Substitutions in a minibinder against a Sphingobium PaaI-like protein

The target was an acyl-coenzyme A thioesterase PaaI-like protein from Sphingobium, possibly just one domain of it, and the binder was a helical miniprotein of 68 residues.

Target sequence: MTIPADTGAMIADETTGWTLWDHGGSGEWPEQWPAVAWRPITQERIVCTLLPPAHAGNRLGYLHGGFLASYAETCLGLFSEAQPDGCGTVTVSLHLDYPAPARVGLALTGEAELLRETGRMQFVRLDLRQEGALVLTASGVLRKVPRASADKG

Starting binder: SKADEVDELLEEAFRLLREAQGRDLSPSDRRELDRLAGKVVVLAESPDYDAVEPQIRQIIARLREMLQ

In silico complex, binder last:
Amino acid sequence: MTIPADTGAMIADETTGWTLWDHGGSGEWPEQWPAVAWRPITQERIVCTLLPPAHAGNRLGYLHGGFLASYAETCLGLFSEAQPDGCGTVTVSLHLDYPAPARVGLALTGEAELLRETGRMQFVRLDLRQEGALVLTASGVLRKVPRASADKG
Amino acid sequence: SKADEVDELLEEAFRLLREAQGRDLSPSDRRELDRLAGKVVVLAESPDYDAVEPQIRQIIARLREMLQ
Repeated sequence: MTIPADTGAMIADETTGWTLWDHGGSGEWPEQWPAVAWRPITQERIVCTLLPPAHAGNRLGYLHGGFLASYAETCLGLFSEAQPDGCGTVTVSLHLDYPAPARVGLALTGEAELLRETGRMQFVRLDLRQEGALVLTASGVLRKVPRASADKG
Repeated sequence: SKADEVDELLEEAFRLLREAQGRDLSPSDRRELDRLAGKVVVLAESPDYDAVEPQIRQIIARLREMLQ
């Protein structure tokens, strides 16, 4: 199994040390999201943040759990997707708990940890917070998959 | 203080981002909006208020232009 070679633009900002992952124009699920900003802390820890899109919330201003799950999954993929020669990933398992409601209009910040990596698998966890409150915790297993080759033409 | 001034600018930037997210923008303006939103959340994490202030002001000006 392979996945598309280009899932969005990674735009590094050397002045801040953050990278913007902009899915605009990719045709991928997150293409209507604002850019996901991320920064490595160590080889096994990444911090990420996003201002959720307005349509990810209900009319009462609470974020849909499905959006939170999608954002969590995207962030967990960063350990592979962020490498210049990295593989893409497919999710083998994802367990989520939602300890508190999450709000539209607030940055949704995650801290992800790579617990173990084999030749084919990554075992990962993530906490998402808004203003210090834990709104989601996740654990997952991702399988690394080759990306499709760029057009050789 | 500079910190208070930057906090007020960030609050304004987030307000404008939310308003712009609700508009029917051209595809190129939407892509720019999504990148500006990413930049604002990064600037909100920075402790260097002197470096952050002019960047937030530029973003605010651009967002206001999009909303005209």

The site on the target consisted mostly of strands and loops. It included strand residues Ile11, Asp13, Trp18, Leu20, Val47, Thr49 and Thr109, and loops around Asp22, Glu31 to Ala35, Leu51 to Pro53, and Val104 and Gly105. All structures and binding outcomes here were computer predictions, not measurements. Each mutant was made from, and compared with, the best design up to that point, called the incumbent.

The first mutant carried p.Arg18Tyr in helix 1. The binder's Arg18 had rested on target Gly105 and hydrogen-bonded to its backbone. Predicted binding moved sharply upward, and this became the incumbent. Tyr18 kept those contacts, added a hydrogen bond to the backbone of target Pro52, and packed against target Leu51, Ala54 and Val104. Binder Gln21 also engaged target Pro53 and Ala54. The ring probably filled a nonpolar recess between the loops while its hydroxyl satisfied backbone groups there.

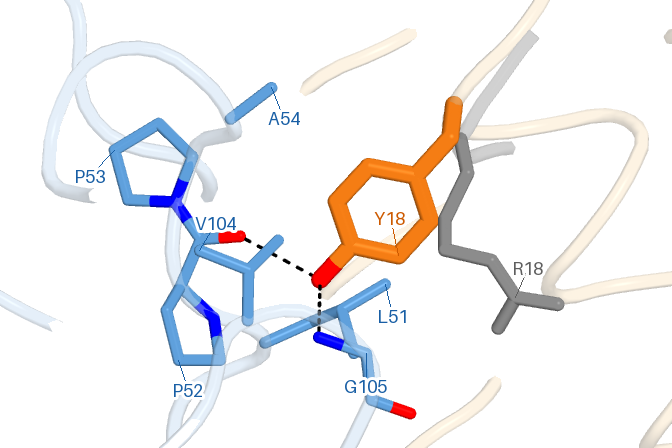
Close-up of p.Arg18Tyr by target Leu51, Pro52, Val104 and Gly105, with the old side chain gray, the new one orange and target residues blue. Only one of the repeated predictions is pictured each time, with dashes for its possible hydrogen bonds; the text counts only contacts that most of the models share.

Next came p.Phe14Tyr, p.Tyr18Met and p.Arg31His. Binder Phe14 had touched target Leu51, Tyr18 had bridged the loops, and Arg31 on helix 2 had paired with target Asp22. When introduced together, these greatly impaired predicted binding and were dropped. Tyr14 still touched Leu51, and His31 hydrogen-bonded to Asp22 in place of the salt bridge. Met18 reached only target Ala54 and Val104. Its lost backbone hydrogen bonds were a plausible cause, though not an isolated one.

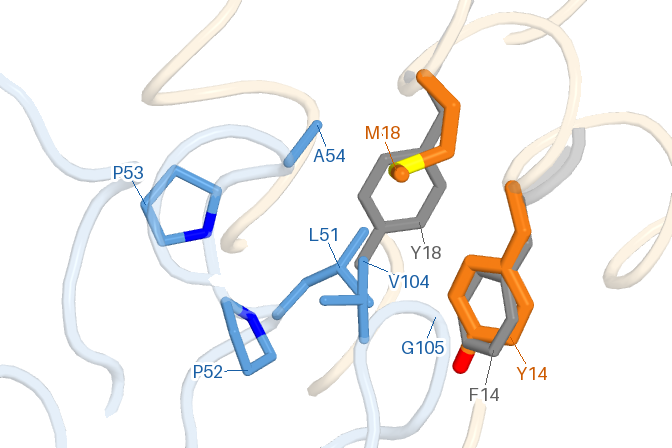
The p.Tyr18Met and p.Phe14Tyr substitutions near target Leu51, Ala54, Val104 and Gly105.

Another mutant combined p.Glu45Tyr, p.Pro47Glu and p.Gln55Arg. Binder Glu45, on helix 2, had lain against target Trp18 and hydrogen-bonded to target Thr109, while Pro47 in a loop and Gln55 in helix 3 had no lasting contacts. The modelled grip was tighter than before, and all three were carried forward. Tyr45 packed against target Trp18, Val47 and Thr109, whereas binder Glu47 and Arg55 made no consistent contact in this model. A ring likely suited that largely nonpolar patch better than a carboxylate, but the credit could not be assigned.

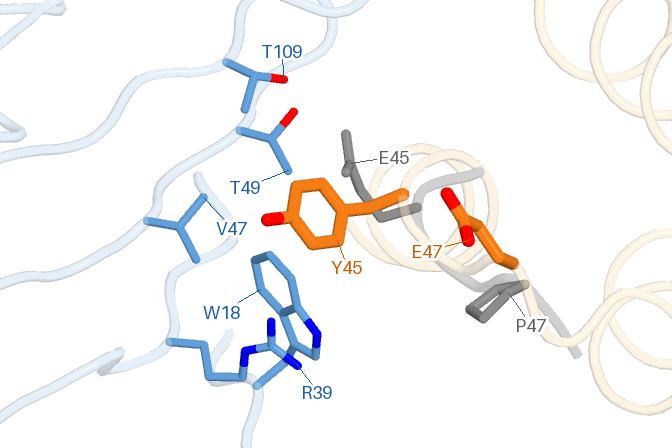
The p.Glu45Tyr and p.Pro47Glu substitutions, with target Trp18, Val47, Thr49 and Thr109.

Then p.Asp34Asn was tried alone on helix 2. Binder Asp34 had touched target Pro34 and made a main-chain hydrogen bond with target Ala35. In predicted binding, this was a step backward, and the incumbent stayed. Asn34 kept both contacts and added packing and a hydrogen bond to the backbone at target Trp33, while binder Tyr45 lost touch with target Thr109. The contacts did not clearly explain the decline.

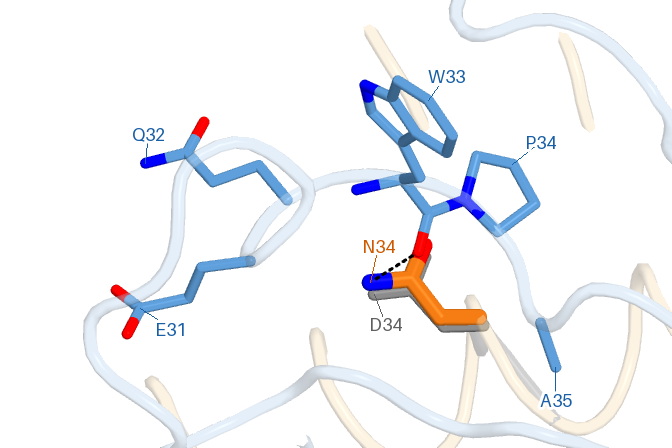
The p.Asp34Asn substitution beside target Trp33, Pro34 and Ala35.

The following mutant had p.Phe14Tyr, p.Tyr18Gln and p.Arg31His. The original residues had contacted, respectively, target Leu51, the loops around Pro52 and Gly105, and Asp22 and Gly24. With these, the binder was expected to bind much less tightly, and none was kept. Tyr14 and His31 stayed on target Leu51 and Asp22, but Gln18 found no stable partner. Glutamine can form hydrogen bonds, but presumably lacked the shape and nonpolar surface to settle between the loops.

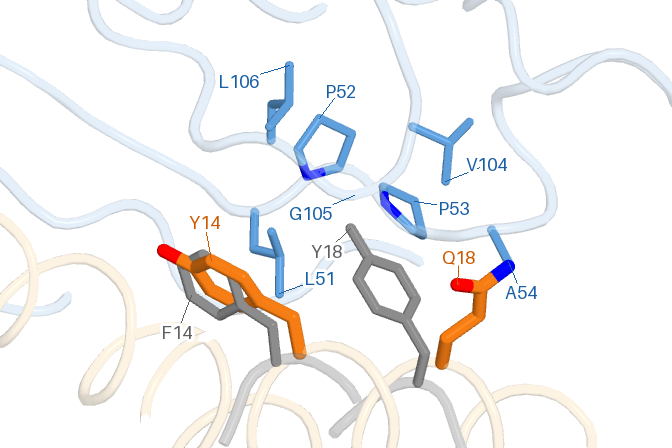
The p.Tyr18Gln and p.Phe14Tyr substitutions near target Leu51, Pro52, Val104 and Gly105.

A further mutant brought together p.Phe14Met, p.Asp34Asn and p.Arg35Ile. Binder Phe14 had lain on target Leu51, Asp34 on Pro34 and Ala35, and Arg35 on Ile11 and Asp22, forming a salt bridge with the latter. The direction of predicted binding was upward, making this the new incumbent. Met14 kept Leu51, Asn34 again engaged target Trp33, and Ile35 kept the packing without the salt bridge. Binder Arg31 now also packed against Asp22, and Arg55 paired with target Asp13. Since Asn34 alone had fared worse, the gain probably came from the other substitutions or from the combination.

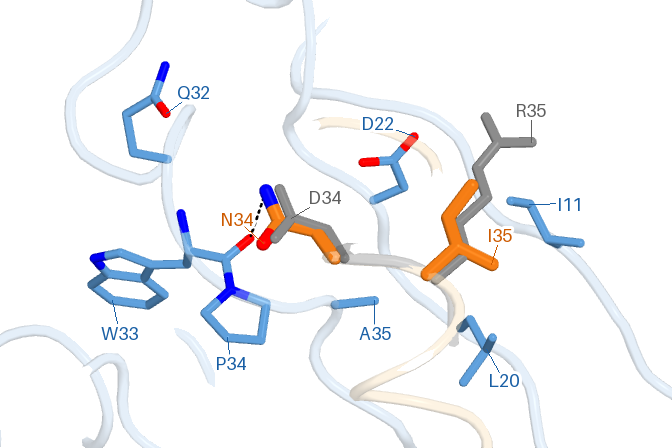
The p.Asp34Asn and p.Arg35Ile substitutions, with target Ile11, Asp22, Trp33 and Pro34.

The substitutions p.Asn34Phe, p.Ala37Arg and p.Gly38Trp all fell on helix 2. Binder Asn34 had held target Trp33 to Ala35, Ala37 had touched target Pro34, and Gly38 had only grazed target Leu20, Ala35 and Ala37. Once introduced, they severely impaired predicted binding and were discarded. No reliable bound arrangement emerged, so there were no new contacts to read. Three large side chains on a closely approaching helix face had probably left it no room to dock.

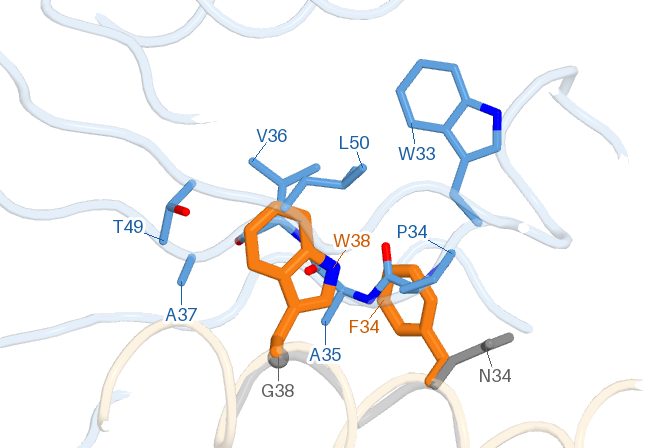
The p.Asn34Phe and p.Gly38Trp substitutions overlaid on the earlier design's pose, near target Trp33, Pro34, Ala35 and Ala37.

Next were p.Tyr18Ala, p.Tyr45Glu and p.Arg55Lys. Binder Tyr18 had occupied the recess between the loops, Tyr45 had covered target Trp18 and Val47, and Arg55 had paired with target Asp13. This mutant's computed grip was far looser, so the incumbent stood. Ala18 made no lasting contact, Glu45 only hydrogen-bonded to target Thr109, and Lys55 shifted to target Thr15. Removing both rings likely stripped nonpolar packing from two separate patches.

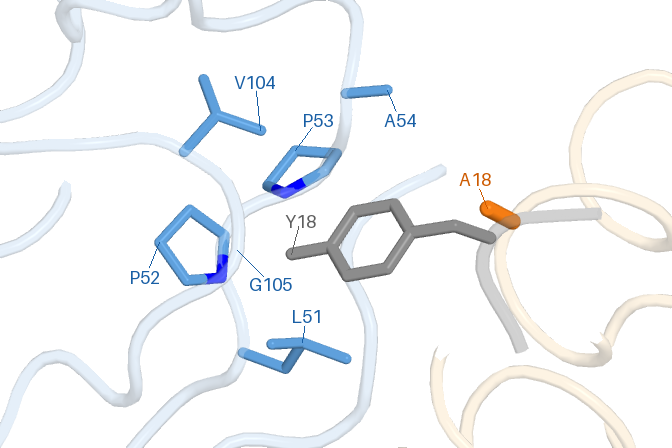
The p.Tyr18Ala substitution facing target Leu51, Ala54, Val104 and Gly105.

Another mutant carried p.Asn34Asp, p.Ile35Arg and p.Val41Ile. Binder Asn34 had engaged target Trp33 to Ala35, Ile35 had touched Ile11 and Asp22, and Val41 on helix 2 had sat on Thr49 and Leu51. For predicted binding, this was a long step back from the incumbent and was not retained. Asp34 lost target Trp33, Arg35 regained its salt bridge to Asp22, and Ile41 additionally reached target Ala107. The larger residue at 41 may have crowded the interface, although the two reversions could also have contributed.

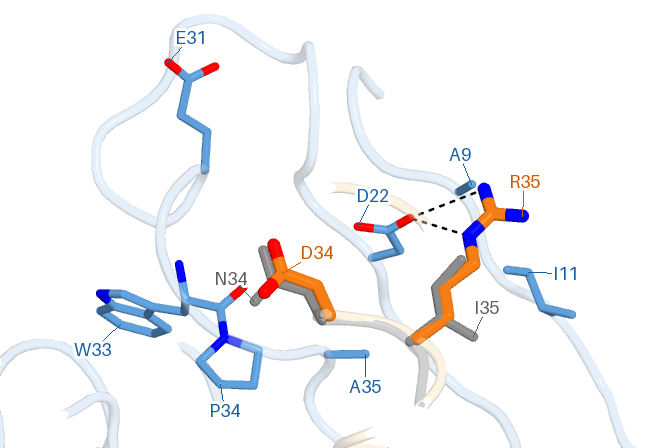
The p.Asn34Asp and p.Ile35Arg substitutions, with target Ile11, Asp22, Trp33 and Pro34.

The pair p.Tyr18Arg and p.Ile35Arg replaced the binder's ring between the loops and its isoleucine on target Ile11 and Asp22. With both, the binder was expected to bind far less tightly, and they were dropped. Arg18 contacted only target Gly105, and binder Gln21 lost target Pro53 and Ala54, bonding to the Pro52 backbone instead. The salt bridge from Arg35 to Asp22 returned, but apparently could not offset what looked like the first mutant's gain in reverse.

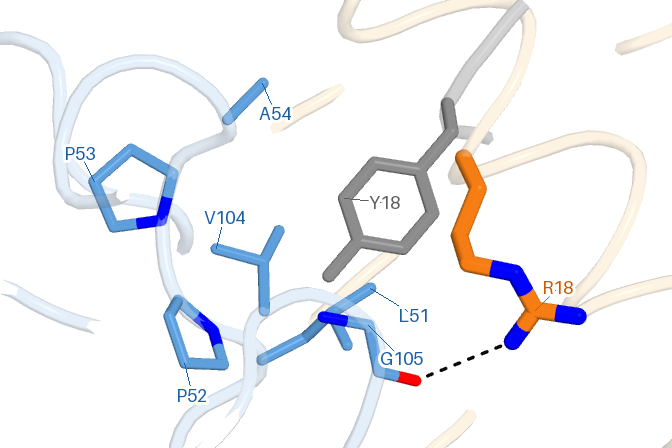
The p.Tyr18Arg substitution near target Leu51, Pro52, Val104 and Gly105.

The single substitution p.Tyr45Leu replaced the ring that had lain on target Trp18 and Val47. Predicted binding showed no real movement either way, and Tyr45 was kept. Leu45 still packed against Trp18 and traded Val47 for target Thr49, suggesting that this patch accepted nonpolar bulk without requiring an aromatic ring.

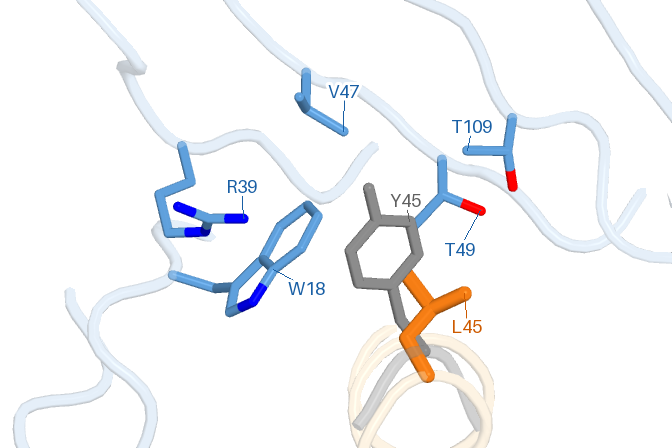
The p.Tyr45Leu substitution by target Trp18, Val47 and Thr49.

At the same position, p.Tyr45Phe removed only the hydroxyl from the residue touching target Trp18 and Val47. Introduced into this binder, it had essentially no effect on predicted binding, and the incumbent remained. Like leucine, Phe45 rested on target Trp18 and Thr49, so the hydroxyl seemed dispensable here.

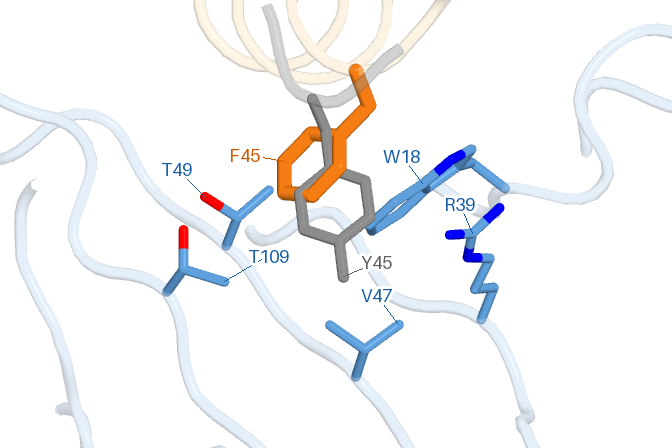
The p.Tyr45Phe substitution by target Trp18, Val47 and Thr49.

Then came p.Met14Gly, p.Val41Arg and p.Val42Leu. Binder Met14 had touched target Leu51, Val41 had touched Thr49 and Leu51, and Val42, next along helix 2, had touched Thr16 and Trp18. The modelled grip was much looser than before, and the mutant was set aside. Gly14 lost its contact, Arg41 hydrogen-bonded to target Thr49 and spread to Leu50 and Ala107, and Leu42 added target Asp13 and Leu20. Meanwhile, binder Tyr18 lost target Leu51, Pro52 and Val104. The added bulk may have levered it out of place, and glycine may have destabilized helix 1.

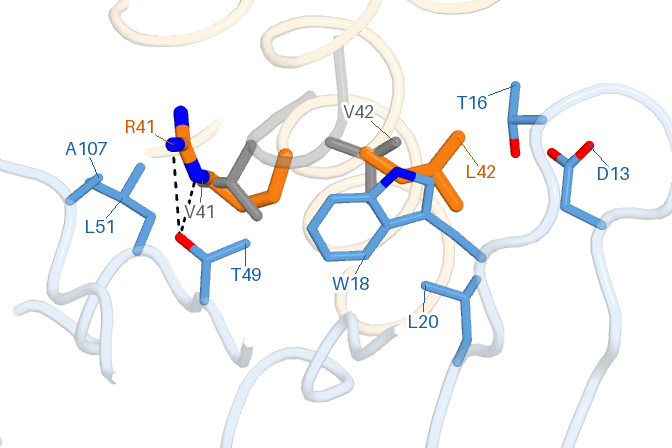
The p.Val41Arg and p.Val42Leu substitutions, with target Thr16, Trp18, Thr49 and Leu51.

Another mutant combined p.Arg31Tyr, p.Val42Leu and p.Tyr45Phe. Binder Arg31 had formed a salt bridge with target Asp22, Val42 had lain on Thr16 and Trp18, and Tyr45 on Trp18 and Val47. In terms of predicted binding, it fell behind the incumbent and went no further. Tyr31 merely packed against Asp22, Leu42 and Phe45 both touched more of the target, and binder Ile35 lost target Ile11. As Phe45 alone had been neutral, the lost charge pair or crowding by Leu42 seemed the likelier cause.

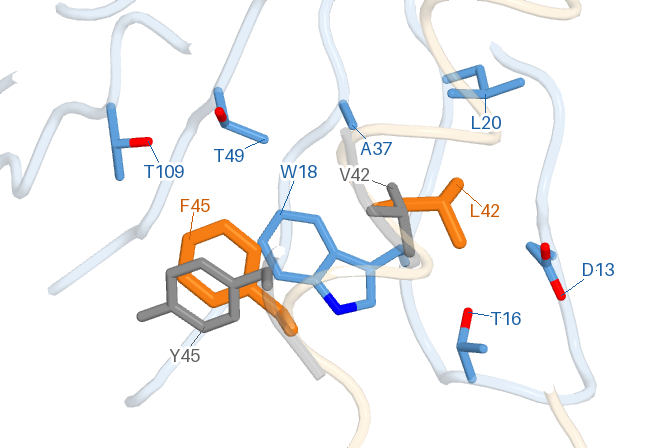
The p.Val42Leu and p.Tyr45Phe substitutions, with target Thr16, Trp18, Leu20 and Thr49.

Next, p.Leu17Val and p.Val41Ala shortened two side chains. Binder Leu17 on helix 1 had touched target Leu51, and Val41 had touched Thr49 and Leu51. With this pair, the binder was expected to bind more tightly, and it became the incumbent. Val17 kept Leu51, Ala41 sat on target Thr49 and Leu50, and binder Gln21 lost target Pro53. Smaller residues may have let the helices settle closer, consistent with the poor results for mutants carrying Ile41 or Arg41, but neither substitution was tested alone.

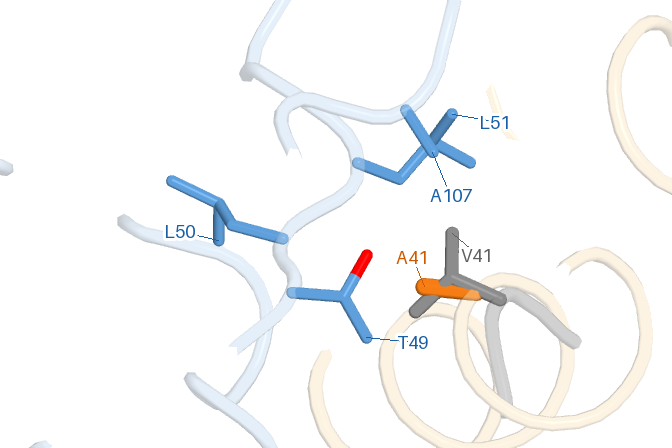
The p.Val41Ala substitution by target Thr49, Leu50 and Leu51.

The reversions p.Tyr18Arg and p.Asn34Asp replaced the binder residues that had hydrogen-bonded to the backbone at target Pro52 and Gly105, and at Trp33, respectively. Predicted binding went downward, and neither was kept. Arg18 touched only target Val104, and Asp34 lost Trp33. Binder Gln21 made more contact with target Pro52 to Ala54, but probably could not stand in for the tyrosine.

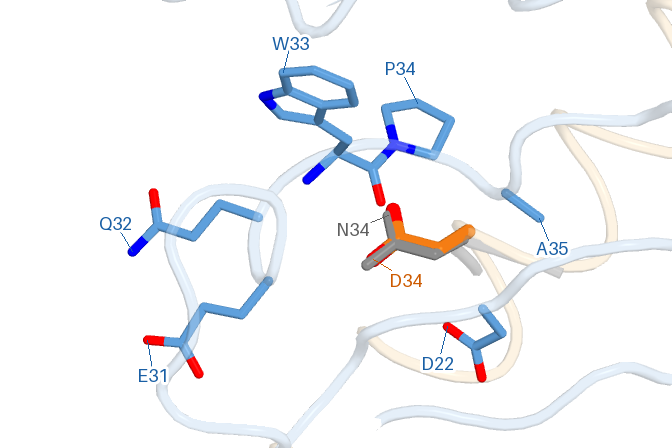
The p.Asn34Asp substitution beside target Trp33, Pro34 and Ala35.

A further helix 2 mutant had p.Arg30Glu, p.Gly38Phe and p.Ala41Gly. Binder Arg30 had only brushed target Gln32, Gly38 had skimmed target Leu20, Ala35 and Ala37, and Ala41 had rested on target Thr49 and Leu50. Together they drastically impaired predicted binding and were rejected. The model could not place the binder with any certainty. This had also happened with Trp38, pointing to a lack of space at that position, although both mutants carried other changes.

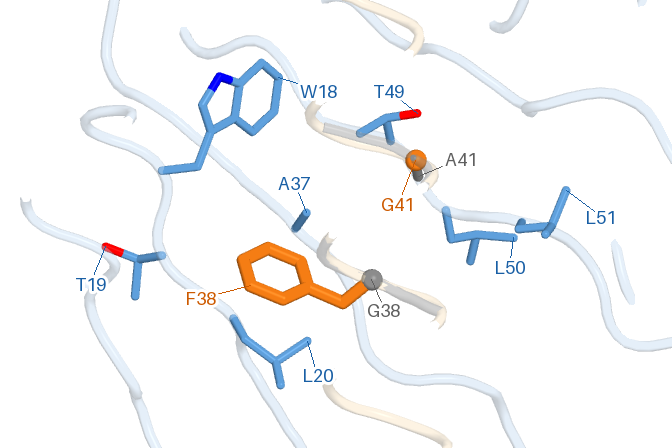
The p.Gly38Phe and p.Ala41Gly substitutions near target Leu20, Ala37, Thr49 and Leu50.

Then p.Val17Tyr and p.Asn34Val replaced the binder's valine on target Leu51 and its asparagine along target Trp33 to Ala35. The computed grip was looser, leaving the incumbent in place. Tyr17 gained no partner beyond Leu51. Val34 kept the main-chain bond to Ala35 but lost Trp33, and binder Arg31 lost its salt bridge to target Asp22. Those polar losses may have mattered, as may valine's weak preference for helices.

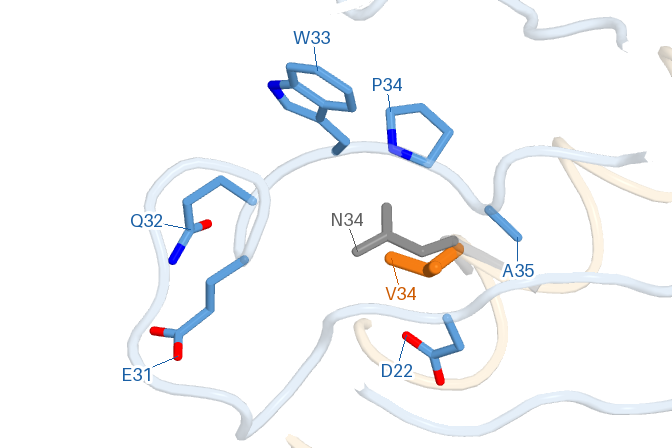
The p.Asn34Val substitution, with target Asp22, Trp33, Pro34 and Ala35.

The substitution p.Arg55Gln replaced the helix 3 arginine that had paired with target Asp13. In predicted binding, it was neither a gain nor a loss, and Arg55 stayed. Gln55 made no persistent contact, so the salt bridge had probably contributed little, as is common for charge pairs exposed to water.

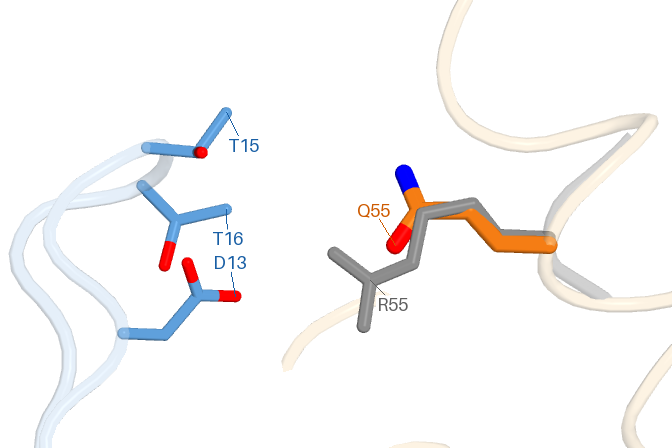
The p.Arg55Gln substitution near target Asp13, Thr15 and Thr16.

The best design overall therefore carried p.Phe14Met, p.Leu17Val, p.Arg18Tyr, p.Asp34Asn, p.Arg35Ile, p.Val41Ala, p.Glu45Tyr, p.Pro47Glu and p.Gln55Arg. It was predicted to bind far better than the starting binder, with a confidently modelled interface.

Final binder: SKADEVDELLEEAMRLVYEAQGRDLSPSDRRELNILAGKVAVLAYSEDYDAVEPRIRQIIARLREMLQ

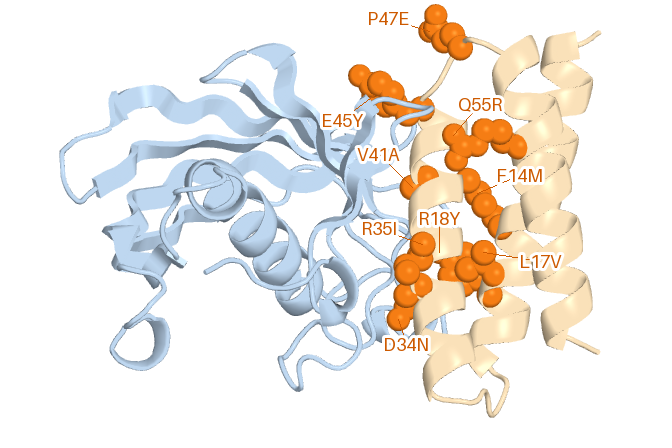
The whole final complex, with the target pale blue, the binder pale orange and side chains that differ from the start shown as orange spheres.

Above all, the predictions favored tyrosine at binder position 18, packing against target Leu51, Ala54 and Val104 and hydrogen-bonding to the backbone of Pro52 and Gly105. Every mutant that replaced it fared worse. They also favored nonpolar cover for target Leu51 from binder positions 14 and 17, and a sizeable nonpolar residue at binder 45 over target Trp18, where tyrosine, phenylalanine and leucine served about equally.

Along helix 2, the favored pattern was small side chains, with glycine at 38, alanine at 37 and 41, and valine at 42, though this evidence came from combined substitutions. The best design also had Arg31 paired with target Asp22, Ile35 against target Ile11, and Asn34 along target Trp33 to Ala35, the last doing well only alongside other changes. The salt bridge from binder 55 appeared optional. What the predictions argued against was giving up Tyr18, or putting bulk at binder 38 and 41, where this target seemed to need a close, flat fit.